# Around a loop arginine: a minibinder for UPF0235 protein DCW68_06425

The most distinctive residue at this site is an arginine in a loop of the target, UPF0235 protein DCW68_06425 from Alphaproteobacteria. It is long and positively charged, and it offers a binder both a charge to pair with and a flat surface to pack against. No experiment stands behind these notes: the structures and every effect on binding are computed.

Target sequence: MMFTPTNNGLRFMVKLTPKGRKNALCGTISSPEGGEILKASVTAAPEDGKANEALIRLLSDSWDIPRATFCLTSGATSRLKGLFISGNPQALIGQAEGWPKISPGSKRK

Starting binder: SNKVSVPTYVEWFVNESVEDYDLPDGPEDKKRFAKLFLKHYKLFVKGKLDKAETRRDFQKLFPDISESNLSELMNDVFGMMALIKERQ

The two are predicted to dock like this:
């Protein structure tokens, strides 16, 4: 499972590629700890938190969730990042079933 | 309760890094990467990590890596070391 429910929302992990060719969700990979890690790419450079800001925008747009509900919890300078979505965890889990993990037209042939 | 072993994290990290940075990915290349990571991880656990020496060692292992990619790889290496240590 990609999402871990808490009392105040959902936690999840993202592997982010900065300076990529497009802003896109790129599927999932297996975590060494079990479960799944979301893959994403952004065109923004990693410096000064720009890639982190772009990641939050991409997630917000892709899942139709306000940017303010996302919080980066770990990995400010690492490609492997911890994130948190605030809200009712049972409602969020229900919504998460509809959240895409691959952006339209993100794959390369 | 079920701890993931250090070698399991290292194998995962090596496989992801060779793909992400287009590094040499033969079996012997991956063994050298893992060995170098473990060398510096052991120093990290003992509080003896020298980040500049780590960077120099990885640059020697990957002589064709760009400075930008090397800096990103080093951030990932140090982040992964901290993650592994926390989970032990």
């Amino acid at each position: 499972m990609m999402f871990t429910p808490t009392n105040n929302g959902l936690r999840f992990m993202v592997k982010l590629t900065p300076k990529g060719r497009k802003n896109a969700l790129c599927g999932t990979i297996s975590s060494p700890e079990g479960g799944e890690i979301l893959k994403a790419s952004v065109t923004a450079a990693p410096e000064d938190g720009k890639a982190n800001e772009a990641l939050i925008r991409l997630l917000s747009d892709s899942w139709d969730i306000p940017r303010a509900t996302f919080c980066l919890t770990s990995g400010a300078t690492s490609r492997l990042k911890g994130l948190f979505i605030s809200g009712n965890p049972q409602a969020l889990i229900g919504q998460a079933e509809g959240w895409p993990k691959i952006s339209p037209g993100s794959k390369r042939k | 309760s079920n701890k993931v072993s250090v070698p399991t994290y290292v194998e995962w990290f090596v496989n992801e890094s060779v793909e992400d940075y287009d590094l040499p990915d033969g079996p012997e290349d991956k063994k050298r990467f893992a060995k170098l990571f473990l060398k510096h991880y052991k120093l990290f656990v003992k509080g003896k990590l020298d980040k500049a020496e780590t960077r120099r060692d990885f640059q020697k292992l990957f002589p064709d890596i760009s400075e930008s990619n090397l800096s990103e790889l080093m951030n990932d290496v140090f982040g992964m070391m901290a993650l592994i240590k926390e989970r032990q």

The arginine is Arg79. Nearby, target Lys15 and Lys19 add more positive charge, while Glu33, beside Pro32, supplies a negative one. Met13, Ile29, Ile37 and Leu80 are the greasy residues of the site.

The 88-residue starting binder meets this surface mainly with helices 1 and 4. On helix 1, Tyr9 packs against Pro32 and Glu33 and hydrogen-bonds to Glu33; Trp12 covers Pro32 and Ile37 and hydrogen-bonds to the backbone of Ser30; Glu16 and Asp20 pair with Lys15; Asp20 and Tyr21 also reach Arg79. On helix 4, Asp76 holds Arg79 and Arg87 pairs with Glu33. Val4, in a loop, adds packing on Pro32 and Glu33. This design is the first incumbent, the running best against which each step is compared.

## Helix 4 opposite Arg79

Step 1 makes the substitutions Glu72Lys/Asp76Arg on helix 4. The pair is predicted to destabilize the complex severely, and the incumbent stays. Before the change, Glu72 only grazes target Lys19 and Pro46, whereas Asp76 forms a salt bridge with Arg79, packs on it and hydrogen-bonds to its backbone. Afterwards the model cannot place either new side chain reliably. A likely reason is charge repulsion, since both substitutions bring positive charge to a positive patch; their separate shares are unknown.

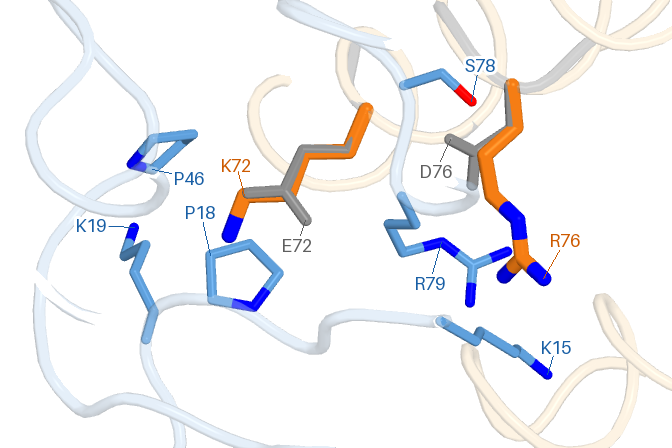
Glu72Lys/Asp76Arg laid onto the earlier design's pose, near target Lys19, Arg79 and Pro46, with old side chains gray, new ones orange and target residues blue. Dashes in these pictures mark polar contacts in a single prediction; some don't hold up in repeat predictions, and the text doesn't count them.

Step 2 tries Glu16Arg/Asp76Leu, on helices 1 and 4. It falls far behind in the prediction, so the incumbent is unchanged. Glu16 starts in a salt bridge with target Lys15, and Asp76 has the same contacts to Arg79 as before. Neither replacement settles into a dependable modelled position. Arginine would face Lys15 with like charge, and leucine cannot pair with Arg79, which probably explains the loss, though the two effects cannot be separated.

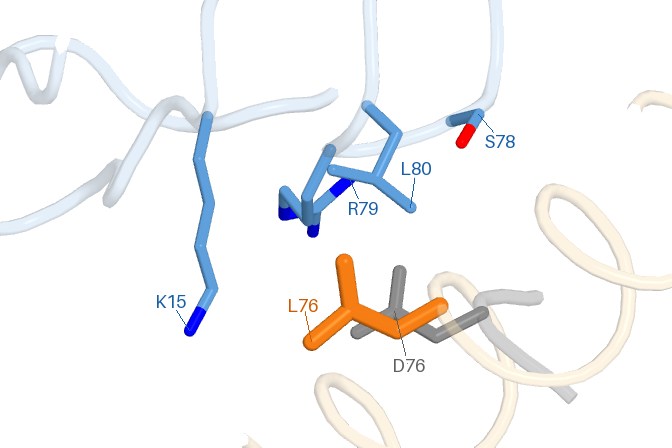
Asp76Leu near target Arg79, Ser78, Leu80 and Lys15.

## Binder positions away from the target

Step 3 introduces Leu43Arg on helix 2. Predicted affinity rises, and the arginine is carried forward in a new incumbent. Neither the old leucine nor the new arginine keeps a steady contact with the target, so the interface offers no explanation. An indirect effect within the binder is possible, but the contacts cannot show one.

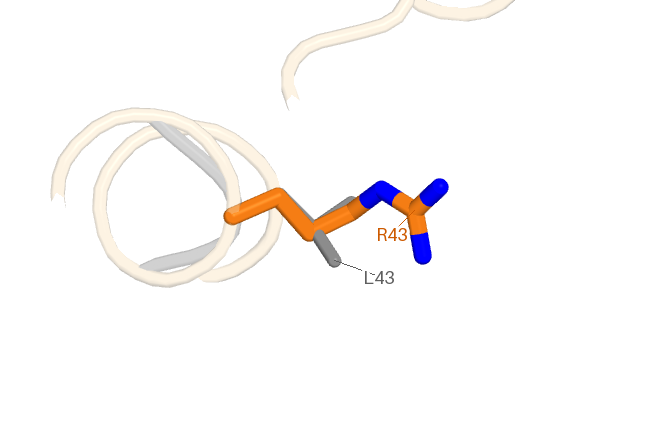
Leu43Arg on helix 2, with the old binder laid onto the new pose and no target residue close enough to be drawn.

Step 4 makes the substitution Val10Ala on helix 1. The variant is predicted to bind more weakly, and the incumbent holds. Position 10 has no steady target contact before or after, although its neighbor Tyr9 does. Alanine is smaller and less greasy than valine, so some packing inside the binder may be lost; that is a guess the interface contacts cannot test.

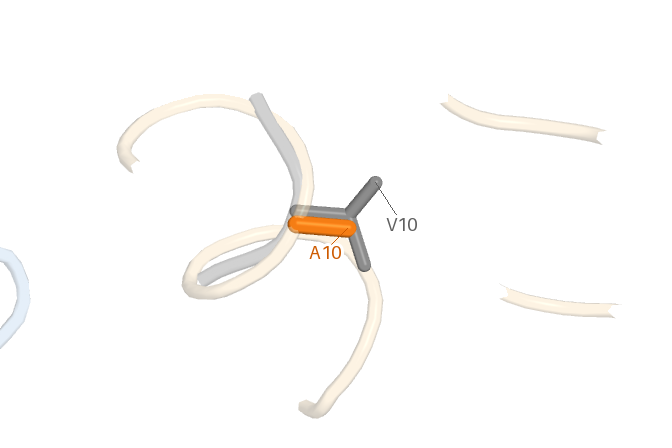
Val10Ala on helix 1, with no target residue close enough to be drawn.

Step 5 combines Phe44Tyr on helix 2 with Asp57Lys on helix 3. Predicted affinity falls sharply, and neither substitution is kept. Neither position touches the target steadily, yet contacts shift elsewhere. Trp12 and Glu16 now pack on target Ile29, and the backbone of Asp20 hydrogen-bonds to Arg79, but Glu16 loses its salt bridge with Lys15 and Asn75 leaves Thr77. The lost charge pairing may contribute, though which substitution causes the shift is unresolved.

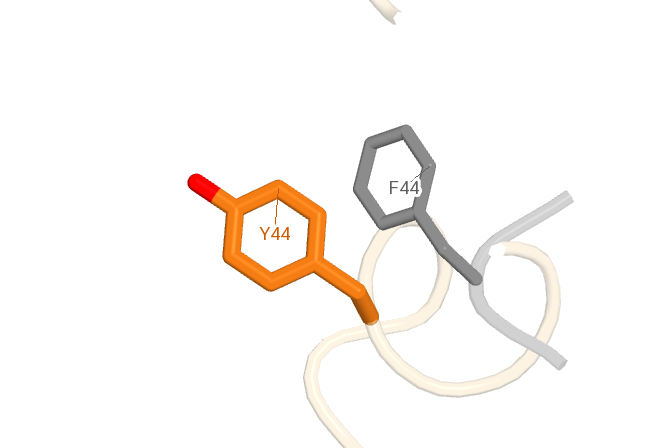
Phe44Tyr on helix 2, with the old binder laid onto the new pose and no target residue close enough to be drawn.

## Helices 1 and 4 over Lys15 and Arg79

Step 6 applies Glu16Gln/Asp20Glu, two changes on helix 1. The result comes out behind in the prediction, and the incumbent remains. Glu16 gives up its salt bridge with target Lys15, and the uncharged glutamine makes only passing contact with Lys15 and Ile29. The longer Glu20 pairs with both Lys15 and Arg79 and packs on the latter, while Asp76 stops packing there. More contacts at position 20 evidently do not rescue the pair, perhaps because they come at the expense of others.

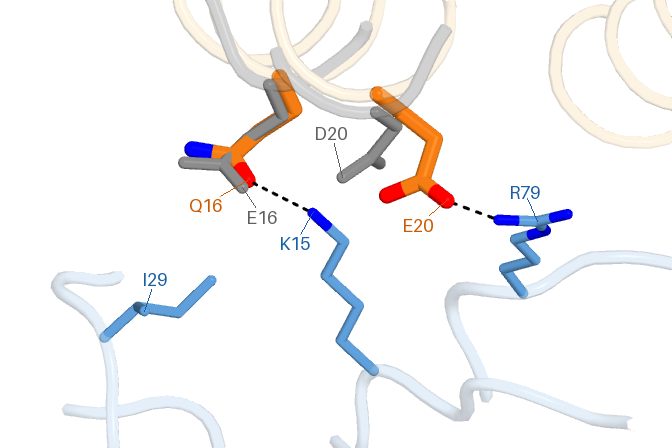
Glu16Gln/Asp20Glu near target Lys15, Ile29 and Arg79.

Step 7 tests Tyr21Leu by itself, also on helix 1. It is predicted to weaken binding, so Tyr21 stays in the incumbent. Both side chains pack on target Arg79, so the listed contact does not distinguish them. Leucine does lack tyrosine's aromatic ring and polar hydroxyl, and either could matter beside an arginine.

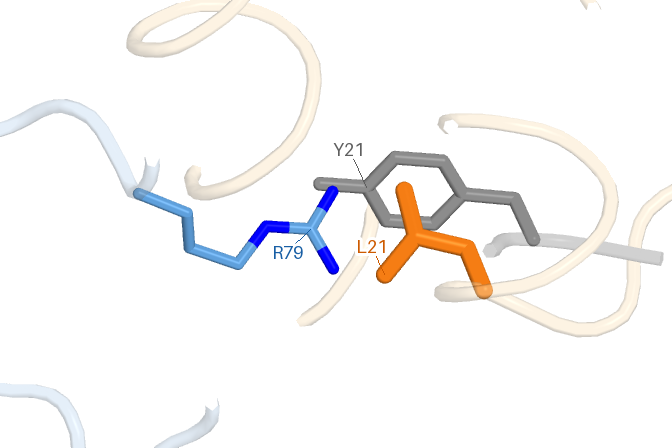
Tyr21Leu beside target Arg79.

Step 8 brings in Glu72Ala/Leu83Ala on helix 4. The complex is predicted to be much less stable, and the incumbent is retained. Glu72 had brushed Pro46 and Leu83 had made slight contact with Met13 and Leu80; the alanines have no steady contact with the target. Glu16 gains packing on Lys15, but Asn75 loses Thr77. Trimming both side chains probably leaves this edge thinly covered, with no way to say which truncation costs more.

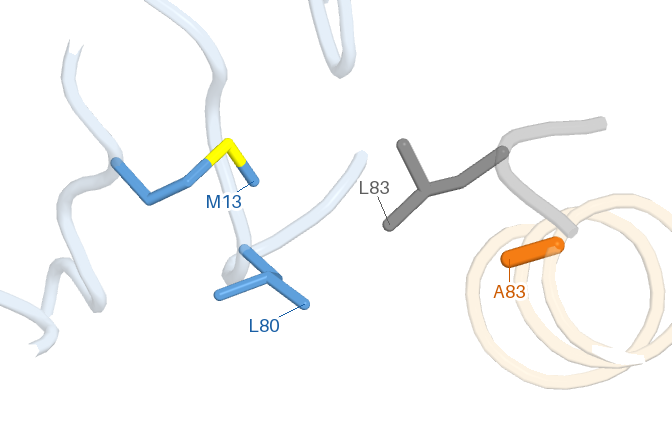
Leu83Ala near target Met13 and Leu80.

Step 9 pairs Glu16Gln on helix 1 with Asn69Asp on helix 4. This variant is predicted to bind more tightly and becomes the incumbent. Gln16 replaces the salt bridge to target Lys15 with a hydrogen bond, and position 69 has no steady target contact in either form. Meanwhile Glu72, itself unchanged, gains a salt bridge with Arg79. That new pairing is a plausible source of the gain, but neither substitution can be credited alone. Glutamine at 16 also appeared in step 6, so its value seems to depend on what accompanies it.

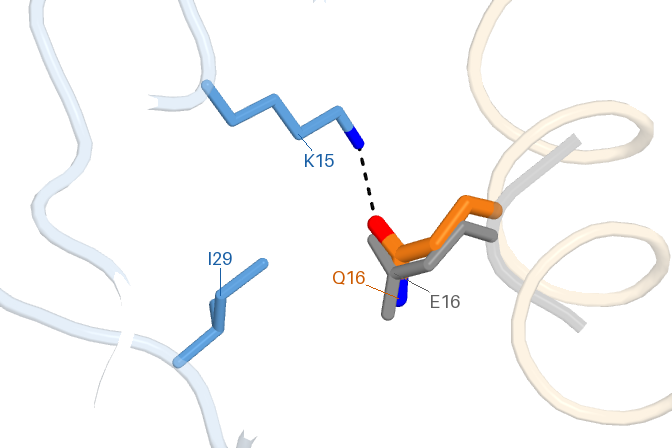
Glu16Gln near target Lys15 and Ile29.

## From Pro32 and Glu33 to Met13

Step 10 makes the substitution Tyr9Pro on helix 1. Predicted affinity drops steeply, and the incumbent is unchanged. Tyr9 packs on target Pro32 and Glu33 and hydrogen-bonds to Glu33; the model finds no trustworthy placement for the proline. Proline has neither the ring nor the hydroxyl of tyrosine and tends to disrupt helices, which likely accounts for the loss.

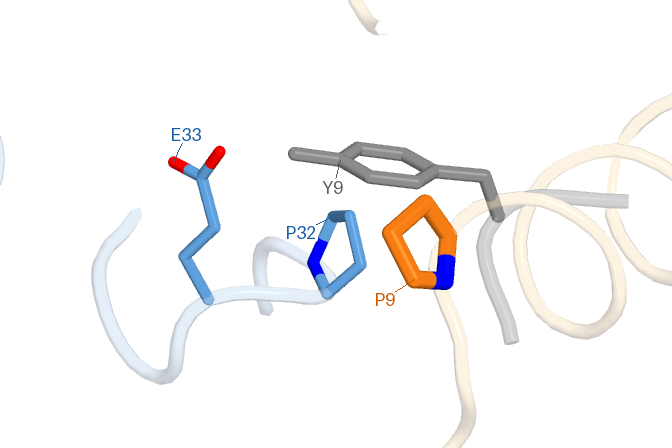
Tyr9Pro near target Pro32 and Glu33.

Step 11 changes only Asp20Gln, on helix 1. It is predicted to destabilize the complex strongly, and Asp20 stays. Aspartate pairs with target Lys15 and packs on Arg79. Glutamine keeps the packing but, being uncharged, loses the salt bridge. Because this is a single change, the loss points to the negative charge as what matters here.

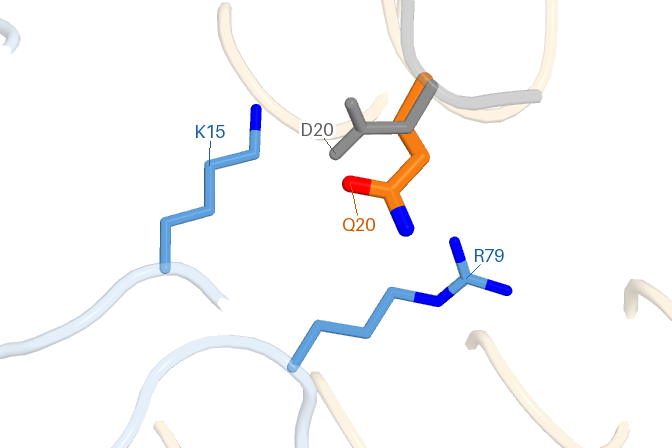
Asp20Gln near target Lys15 and Arg79.

Step 12 joins Asp22His, in a loop, to Leu83Arg on helix 4. The combination comes out ahead in the prediction and is carried forward as the incumbent. Position 22 has no steady target contact before or after. At 83, leucine only skims Met13 and Leu80, while arginine packs on Met13 and forms a salt bridge with Glu33. The new charge pair probably helps, although the contribution of His22 is not isolated.

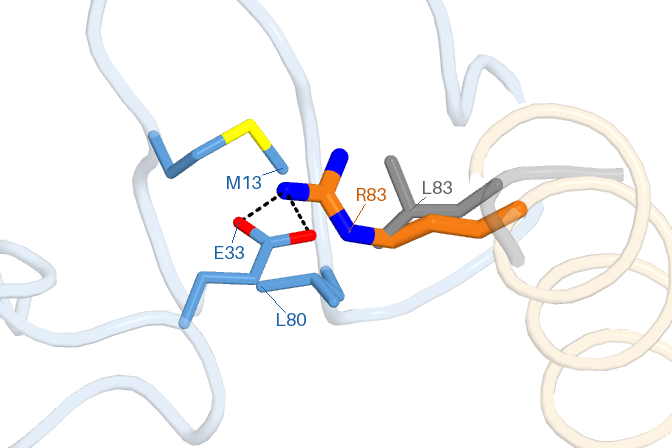
Leu83Arg near target Met13, Glu33 and Leu80.

## The outer helices and the Pro32 loop

Step 13 places Glu53Lys on helix 3. Predicted affinity is essentially unchanged, and the substitution is not adopted. Neither side chain has a steady contact with the target, which fits the neutral result despite the reversed charge.

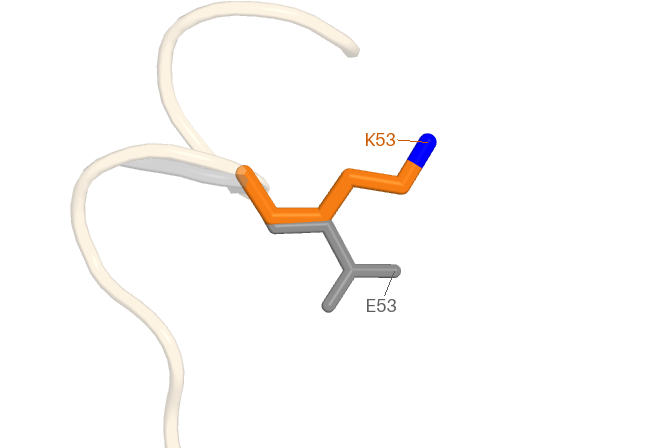
Glu53Lys on helix 3, with no target residue close enough to be drawn.

Step 14 returns to Tyr9Pro, now in the newer incumbent. It is again predicted to bind far more weakly, and Tyr9 remains. This time the proline is placed and still packs on target Pro32, but contact with Glu33 is gone, and Val4 loses its packing on both residues. Losing the aromatic, polar side chain seems costly in either background.

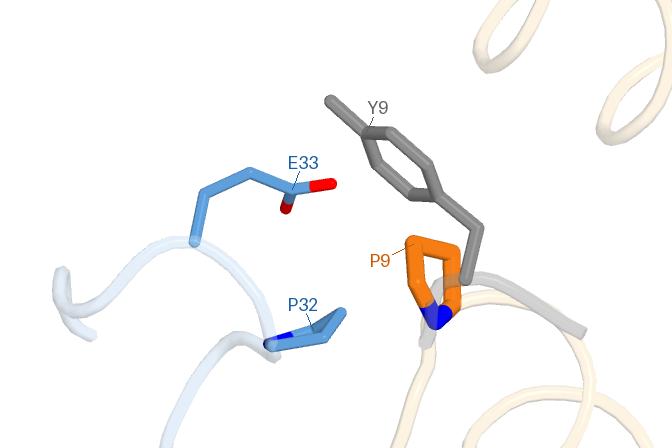
Tyr9Pro in the newer incumbent, near target Pro32 and Glu33.

Step 15 tries Val18Ile on helix 1. The prediction barely distinguishes it from the incumbent, which stays in place. Position 18 has no steady target contact in either form, and the two side chains are similar in size and character.

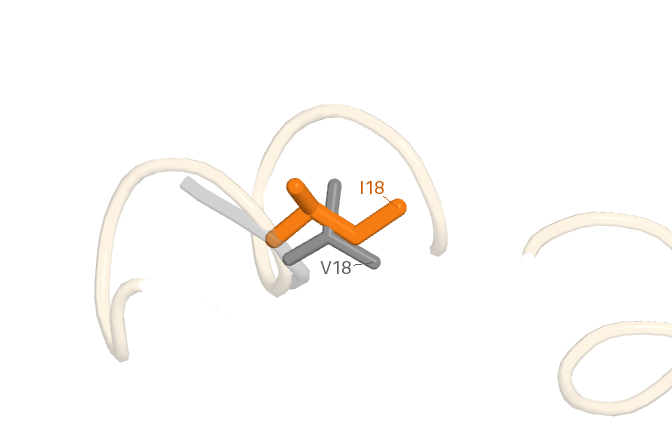
Val18Ile on helix 1, with no target residue close enough to be drawn.

Step 16 combines Lys42Arg on helix 2 with Glu53Lys on helix 3. It is predicted to perform about as well as the incumbent, and neither substitution is carried forward. Both positions lack steady target contact, and Lys42Arg preserves positive charge, so a small effect is unsurprising.

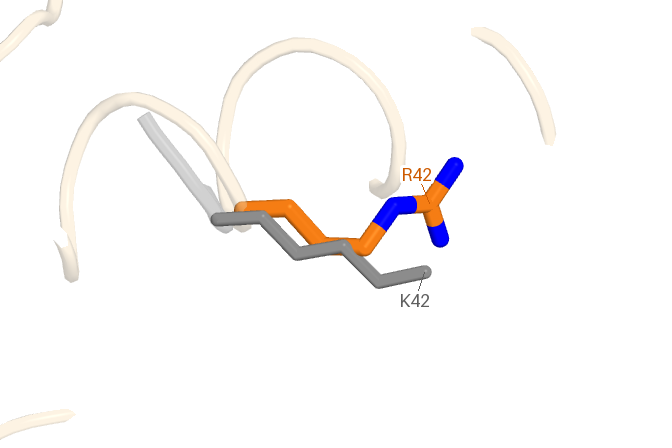
Lys42Arg on helix 2, with no target residue close enough to be drawn.

The overall best is therefore the design from step 12, carrying Glu16Gln, Asp22His, Leu43Arg, Asn69Asp and Leu83Arg. It is predicted to bind far more tightly than the starting binder.

Final binder: SNKVSVPTYVEWFVNQSVEDYHLPDGPEDKKRFAKLFLKHYKRFVKGKLDKAETRRDFQKLFPDISESDLSELMNDVFGMMARIKERQ

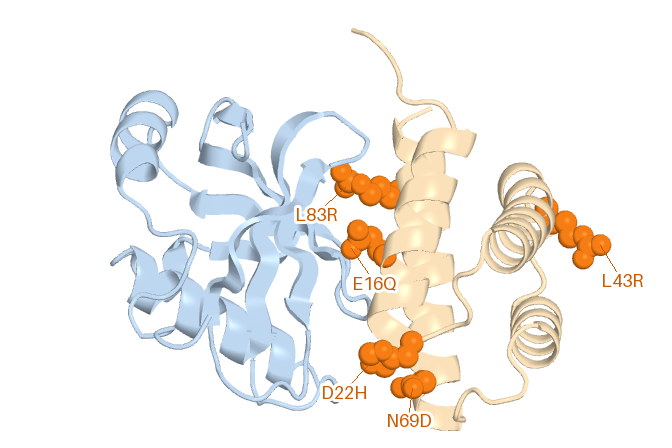
The whole final complex, with the target pale blue, the binder pale orange and the side chains that differ from the start shown as orange spheres.

## What this target wants from a binder

The predictions favor negative charge facing Lys15, Lys19 and Arg79. Asp20 is the clearest case, since losing its charge alone is costly. Glu72 and Asp76 fit the same pattern, but their replacements were tested only in pairs. Position 16 can hold a glutamine in the right company, while an arginine there belonged to a pair that fared badly.

Near Pro32 and Glu33, the predictions favor Tyr9, and proline is best avoided there. Tyr21 is preferred over leucine beside Arg79. Around Glu33 and Met13, a long, positive side chain at 83 looks useful, joining Arg87 in pairing with Glu33, though its gain came together with Asp22His. Trp12 and Val4 also cover the Pro32 region in the final model, but no step replaced them.

Away from the interface, contact is a poor guide: Leu43Arg helps and Val10Ala hurts for reasons the contacts do not reveal, while changes at 18, 42 and 53 matter little. The broad advice is to match charge to each side of the site, keep the tyrosines, and avoid placing positive side chains against the basic patch.